# Substitutions in a minibinder against a pyridoxamine 5'-phosphate oxidase domain protein

The starting design was a helical minibinder of 75 residues. Its target was a pyridoxamine 5'-phosphate oxidase N-terminal domain-containing protein from Pseudonocardiaceae. Every structure and binding effect described here was computed, and none was measured.

Target sequence: MDRPTFAVQDLLDESRLPASVATTSGRGNPALAMMWFVAEEGRFWFHTPVSDGAPSPFLAAARDNREVAVMVATFAPPDDVRQLRTSGPARLEAKDLARIRRIYERYIPGWSPDWAKHAASPDARLWSMSPDRGMAVTYPGLENRPVFRWTNPAEAPFSS

Starting binder: SEEEKKQQEAMAKAAKKKVEKTKKALRKSGGSKLYEKILDLILKELQKAAKNGDPKFGQIKDALYSYIIQVLTEQ

Modelled complex:
């Protein structure tokens, strides 16, 4: 069975890497953002505040179960060039304070009552996307399988 | 060292200016006040780390700048 040339879970577990996240708006225009995330239970999870102005295209995509693309990457050639790209349907999630905490704890070194208060805020939504298809790419070390692709969710190269 | 602490305090002051500019941009776009509260929490932690010479200063600084990018790009 084919496997990527690097451990994708190691990339997803690095605490300092945000995700690049893309979708199309209801009008078909592209939207691209960088977001804090956690990869757990076979999904990518995000916590997005609700805007008073123009609605978030990502929350709209999640509400409508539309496609979202996610990329996590390093770029420090020649020694560290690793990329995961994936896409699949998004969905809104019920509030899950433990999950929200794990998103923030990837990036901040501690958890306090002030953080817990903001995680519980009704003014933000938890949402996720399913990595139904994608690719894992490495730049140096193209000797074996520089691009690993999957189109069956069961073949995604990370287990969490 | 006193040199490292002085540098960290200068970086925290620069980061505060970036947060204020980010808040101004956010208010113009009608963005959520929750973004501002999160930015303030991270900034407080950064300022405390600089004052105390906390070895996690770099991690907190990276978190703040990465969350600034999230705020700006999610608009």
């Amino acid at each position: 069975m084919d496997r990527p040339t690097f451990a994708v879970q190691d990339l997803l577990d690095e605490s300092r890497l945000p995700a690049s996240v893309a979708t199309t708006s209801g009008r078909g225009n592209p939207a691209l953002a960088m977001m804090w995330f956690v990869a757990e239970e076979g999904r990518f999870w995000f916590h997005t505040p609700v805007s008073d102005g123009a609605p978030s295209p990502f929350l709209a995509a999640a509400r409508d179960n539309r496609e979202v693309a996610v990329m996590v990457a390093t770029f420090a050639p020649p020694d560290d060039v690793r990329q995961l790209r994936t896409s699949g349907p998004a969905r809104l999630e019920a509030k899950d304070l433990a999950r929200i905490r794990r998103i923030y704890e990837r990036y901040i070194p501690g958890w306090s009552p002030d953080w817990a208060k903001h995680a519980a805020s009704p003014d933000a939504r938890l949402w996720s996307m399913s990595p139904d298809r994608g690719m894992a790419v490495t730049y140096p070390g193209l000797e074996n399988r520089p691009v690993f692709r999957w189109t069956n969710p069961a073949e995604a190269p990370f287990s969490s | 060292s006193e040199e490292e602490k002085k540098q960290q305090e200068a970086m925290a002051k620069a980061a505060k200016k970036k947060v204020e500019k980010t808040k101004k941009a956010l208010r113009k776009s009608g963005g959520s006040k929750l973004y501002e509260k999160i930015l303030d929490l991270i900034l407080k932690e950064l300022q405390k780390a600089a004052k105390n010479g906390d070895p996690k200063f770099g991690q907190i600084k990276d978190a703040l700048y990465s969350y600034i990018i999230q705020v700006l790009t999610e608009q």

The binder met the target with its second and third helices and the loop leading into the second. That loop hydrogen-bonded to the target loop running from V50 to G53. Helix 2 laid mostly hydrophobic side chains against target residues including P49, W115 and H118. Helix 3 reached from target P109, past R16 and W36, to the strand carrying A33, M34 and M35.

## 1. K37→R

Binder K37, in helix 2, rested against target H118. Its replacement by arginine was predicted to be tolerated, with binding about unchanged.

The arginine kept the positive charge but found no lasting partner, which suggested that the lysine's contact had contributed little. The starting design remained the best design so far.

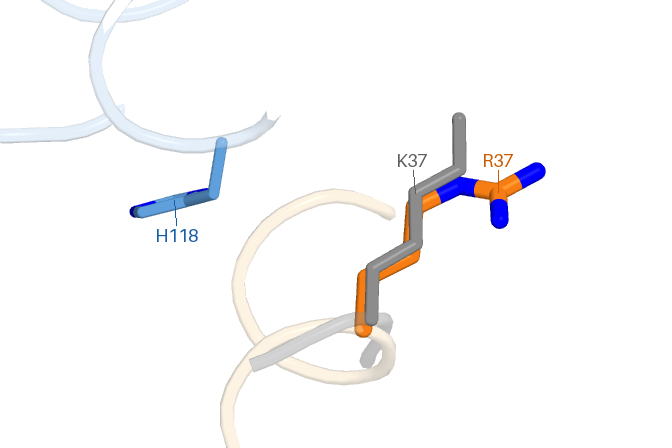
Binder K37→R beside target H118, with the old side chain in gray, the new one in orange and the target in blue. The close-ups each come from a single predicted structure, whose polar contacts are dashed; the text follows the consensus of the predictions, so the two can differ.

## 2. D62→N and E74→R

Both substitutions removed an acid from binder helix 3, where D62 formed a salt bridge with target R16 and E74 lay against target M35. Computed binding went down sharply.

N62 had no stable contact, and R74 only grazed target A33, which binder T73 no longer touched. New contacts elsewhere, with target W36, I108 and P109, did not compensate. The lost salt bridge was a plausible cause, but the effects of the two substitutions could not be separated.

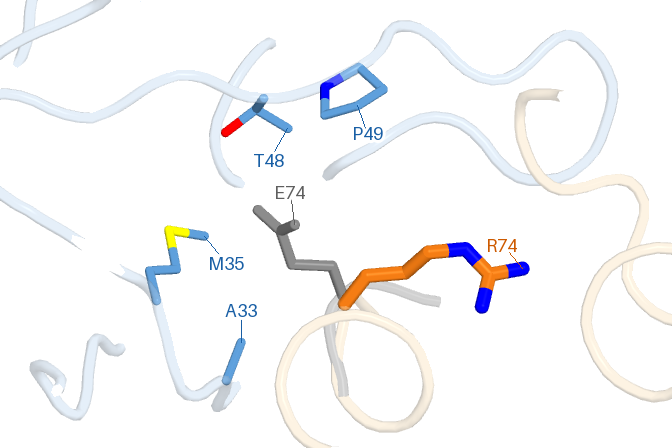
Binder E74→R with target A33, M35, T48 and P49.

## 3. A63→L

In the middle of helix 3, binder A63 pointed its methyl group at target W36 and Y107. Leucine here was predicted to be severely damaging.

The mutant could not be placed reliably on the target, leaving no new contacts to interpret. The space beside the aromatic rings probably suited a methyl group and could not accept a larger side chain.

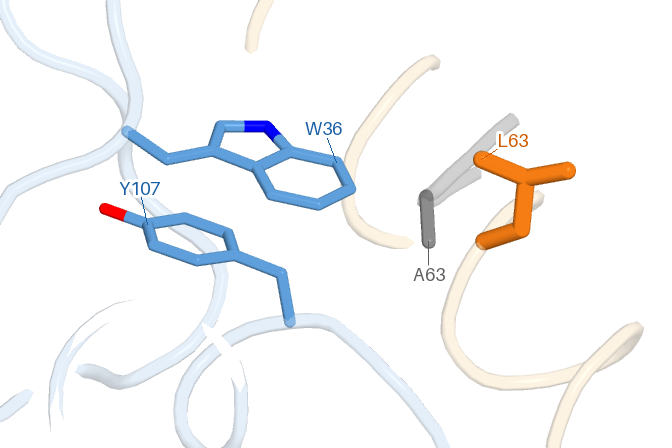
Binder A63→L with target W36 and Y107.

## 4. S29→P

Binder S29, at the end of helix 1, had no consistent contact with the target. Proline was predicted to diminish binding.

P29 made no lasting contact either, but binder G30 lost its backbone hydrogen bond with target G53, and binder S32 came away from target P49. Proline restricts the backbone and lacks an amide hydrogen, so it may have distorted the helix end and shifted the adjoining loop.

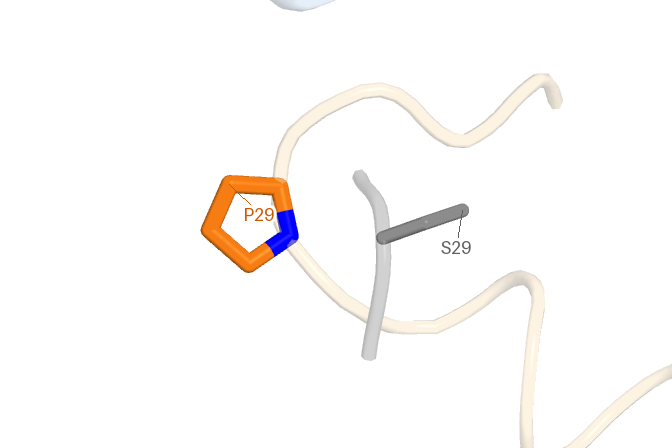
Binder S29→P, with the old binder laid onto the new pose and no target residue near enough to draw.

## 5. Y35→I

This mutant put isoleucine in place of binder Y35, a helix 2 residue that leaned on target P49. Computed binding fell steeply.

No dependable bound arrangement emerged. Aromatic rings pack well against proline, and a shorter, β-branched side chain probably could not supply the same flat surface.

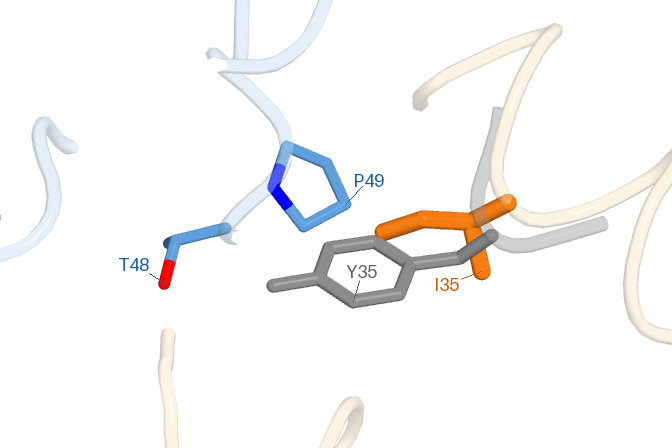
Binder Y35→I with target T48 and P49.

## 6. G30→L and L41→N

The backbone of binder G30 hydrogen-bonded to target S51, D52 and G53, while binder L41, in helix 2, touched target D114 and W115. Together the substitutions were predicted to diminish binding greatly.

The mutant's position on the target was uncertain. Leucine may have disfavored a loop shape open to glycine, and asparagine may have removed useful hydrophobic cover from target W115. Either or both could have been responsible.

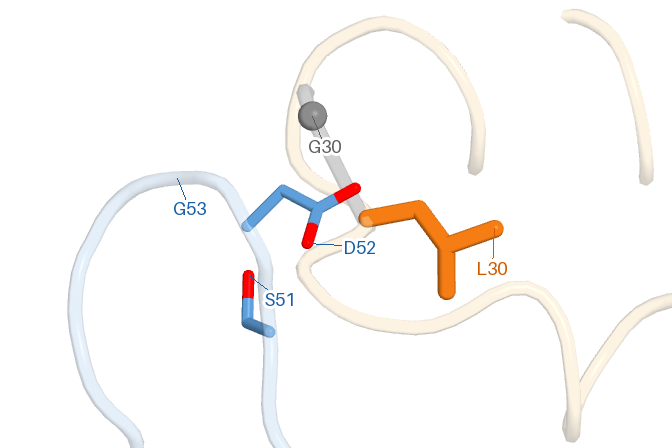
Binder G30→L with target S51, D52 and G53, the mutant laid onto the earlier design's pose.

## 7. S32→Q

In the binder loop, S32 sat against target P49 and hydrogen-bonded to the backbone of target V50. Lengthening it to glutamine was predicted to be highly damaging.

Q32 kept those contacts and added a bond to the backbone of target D123, while binder I42 reached target I108. However, binder G30 lost its bonds to target S51 and G53. The longer side chain seemed to gain its new partner at the expense of the close fit between the loops.

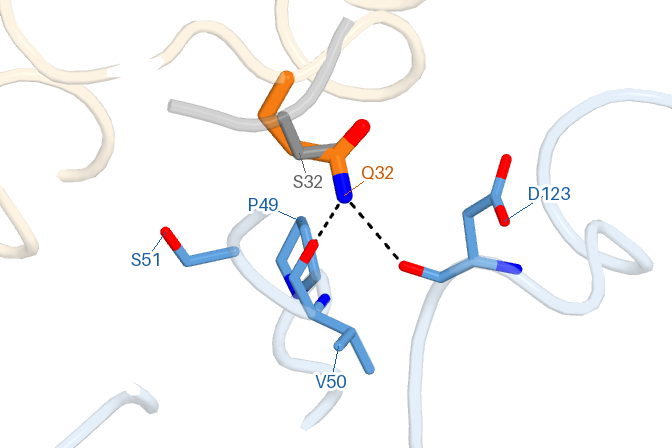
Binder S32→Q with target P49, V50, S51 and D123.

## 8. A63→M

Binder A63, beside target W36 and Y107, was next replaced with the long, flexible methionine. Computed binding went down by a wide margin.

M63 touched target R16, Y107 and I108 but no longer W36. Binder I42 and S66 also gained packing contacts, showing that added contacts need not improve a prediction. Taken with the leucine mutant, this suggested that helix 3 needed a small residue here to seat properly.

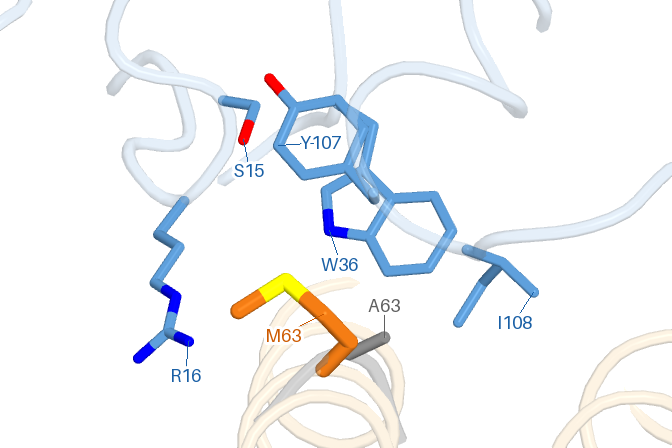
Binder A63→M with target S15, R16, W36, Y107 and I108.

## 9. Y35→H

Histidine replaced the binder tyrosine that lay on target P49. The substitution was predicted to be damaging, though less so than isoleucine had been.

H35 still met the proline, but binder G30 lost its hydrogen bond to target S51. A smaller, more polar ring apparently did part of the tyrosine's job, consistent with a preference for a broad aromatic face.

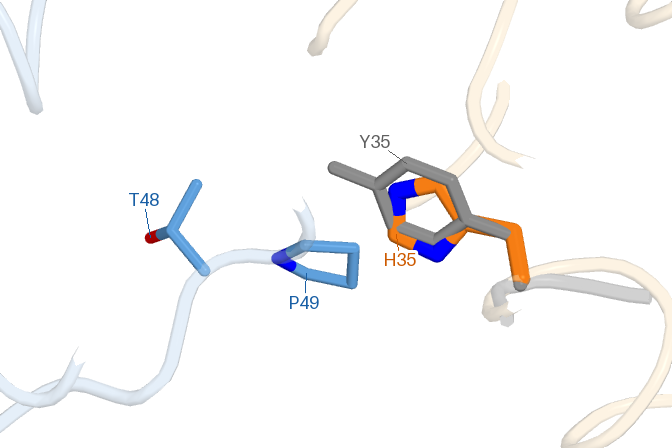
Binder Y35→H with target T48 and P49.

## 10. K37→D and Q59→R

Binder K37 contacted target H118, and binder Q59, in helix 3, only brushed target Y107, I108 and P109. The pair of substitutions was predicted to boost binding, and this mutant became the best design so far.

D37 stayed against target H118, and R59 settled against target P109 and R16, despite sharing the latter's positive charge. Binder E45 also gained contact with target W115. Arginine's reach may have improved the packing, and aspartate may have suited the histidine better than lysine did, but neither substitution was tested alone.

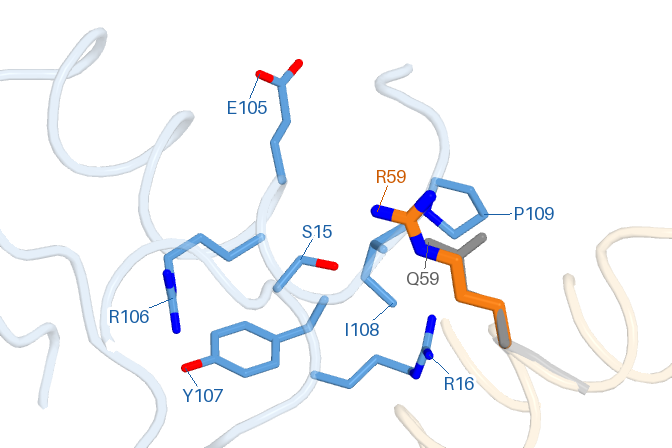
Binder Q59→R with target S15, R16 and E105 through P109.

## 11. G31→F

With D37 and R59 carried forward, phenylalanine replaced binder G31, a loop residue in faint contact with target S51. Computed binding dropped far below that of the best design so far.

F31 reached target A54, but binder G30 lost its bond to target S51. Further away, binder I42 left target W36 and binder E45 left target W115. Added bulk or reduced flexibility in the loop may have shifted helix 2.

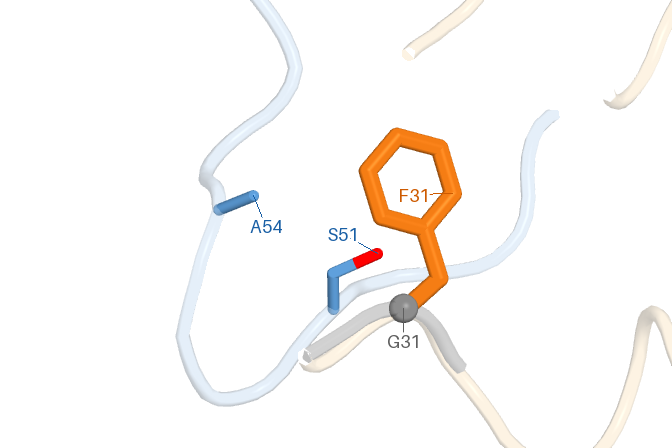
Binder G31→F with target S51 and A54.

## 12. Q70→Y

Binder Q70, in helix 3, lay along target M34 and M35 and hydrogen-bonded to the backbone of target W36. Tyrosine was predicted to diminish binding drastically.

The modelled complex was too uncertain to interpret. Glutamine offers a slender chain tipped with an amide, and a rigid ring probably could not both fit the space and reproduce the backbone bond.

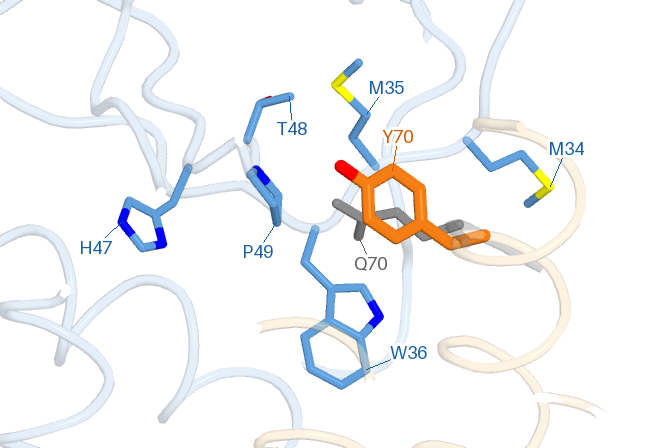
Binder Q70→Y with target M34, M35, W36, H47, T48 and P49.

## 13. L34→S

Near the start of helix 2, binder L34 nestled among target P49, H118 and S121. With serine in its place, computed binding went down heavily.

S34 retained only the proline contact, and distant binder E74 lost a hydrogen bond to target T48 that was present in the best design so far. Serine was probably too short and polar to span the gap between the target's strand and helix.

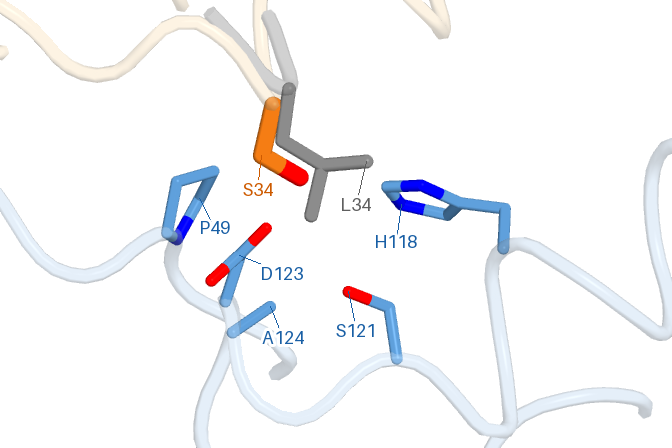
Binder L34→S with target P49, H118, S121, D123 and A124.

## 14. I42→L

In the best design so far, binder I42 of helix 2 touched target W36, I108 and W115. Its isomer leucine was predicted to be advantageous, and the substitution was carried forward.

L42 touched only target W115, so the contacts did not explain the gain. Leucine's greater tendency to form helices was one possible contributor.

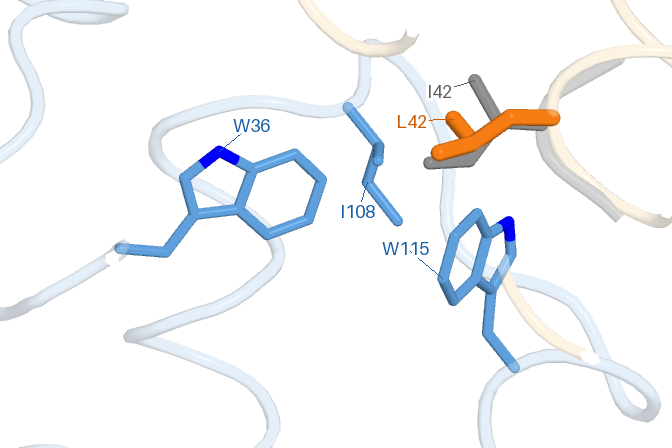
Binder I42→L with target W36, I108 and W115.

## 15. L34→D and D62→F

Binder L34 bridged target P49, H118 and S121, whereas binder D62 by now made only glancing contact with target R16. This double mutant was predicted to be very damaging to binding.

It yielded no trustworthy placement on the target. Putting a charge in the leucine's niche was likely costly, in line with the serine result, although phenylalanine's share of the loss remained unknown.

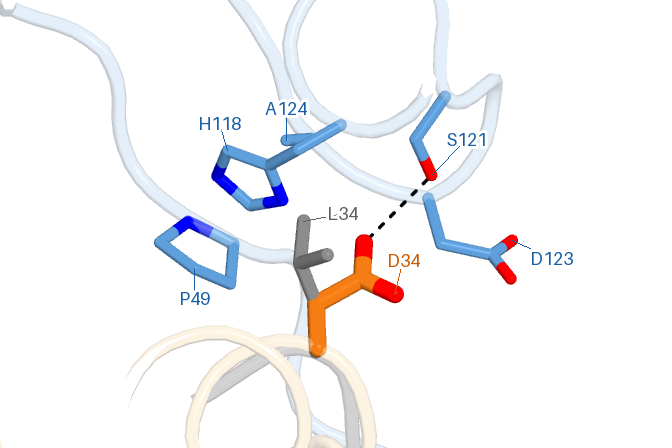
Binder L34→D with target P49, H118, S121, D123 and A124.

## 16. K56→D

Binder K56, early in helix 3, rested on target P109. When aspartate reversed its charge, computed binding went up, and the substitution was kept.

D56 touched the same proline, so the contacts offered no clear reason. An acid near a helix's N-terminus can stabilize it, and this one might also have paired favorably with binder R59 a turn away.

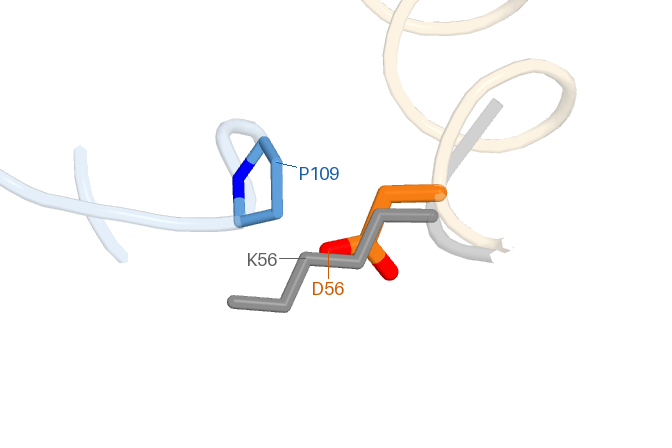
Binder K56→D with target P109.

## The final design

The best design overall combined K37→D, I42→L, K56→D and Q59→R. Its predicted binding was far better than that of the starting design, and its interface was modelled with confidence.

Final binder: SEEEKKQQEAMAKAAKKKVEKTKKALRKSGGSKLYEDILDLLLKELQKAAKNGDPDFGRIKDALYSYIIQVLTEQ

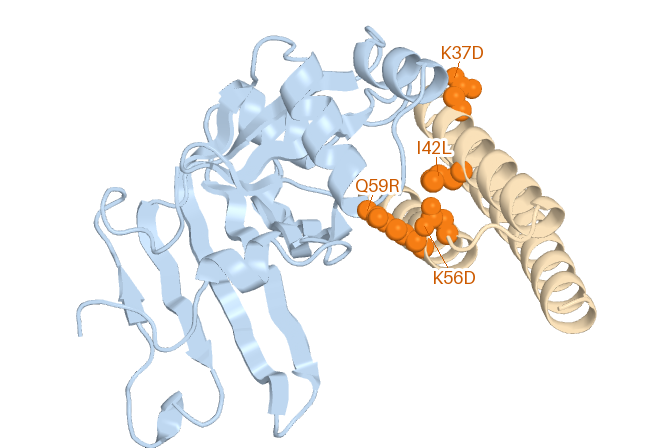
The final complex, with the target in pale blue, the binder in pale orange and the side chains that differ from the start as orange spheres.

## What the predictions favored

Opposite target V50 to G53, the predictions favored a compact binder loop of G30, G31 and S32. Mutants with larger residues there, or proline just before the loop, all fared worse, although G30 was never changed alone.

On binder helix 2, they favored a hydrophobic leucine at 34 and a large aromatic ring at 35, both against target P49. Binder I38, L41 and L42 covered target W115, to which binder E45 hydrogen-bonded, and leucine was preferred to isoleucine at 42. Binder position 37 appeared more permissive.

On binder helix 3, they favored a small alanine at 63 against target W36 and Y107, and glutamine at 70 to reach the target backbone. Near target P109, aspartate was preferred to lysine at binder position 56. Binder R59, favored jointly with D37, hydrogen-bonded to the backbone of target E105 and I108 in the final model. Binder I60, S66, Y67, I69 and T73 also lined the interface but were never varied.

The predictions argued against crowding the binder's loop or positions 63 and 70, making 34 small and polar, shrinking or removing the ring at 35, and replacing the acids at 62 and 74 together.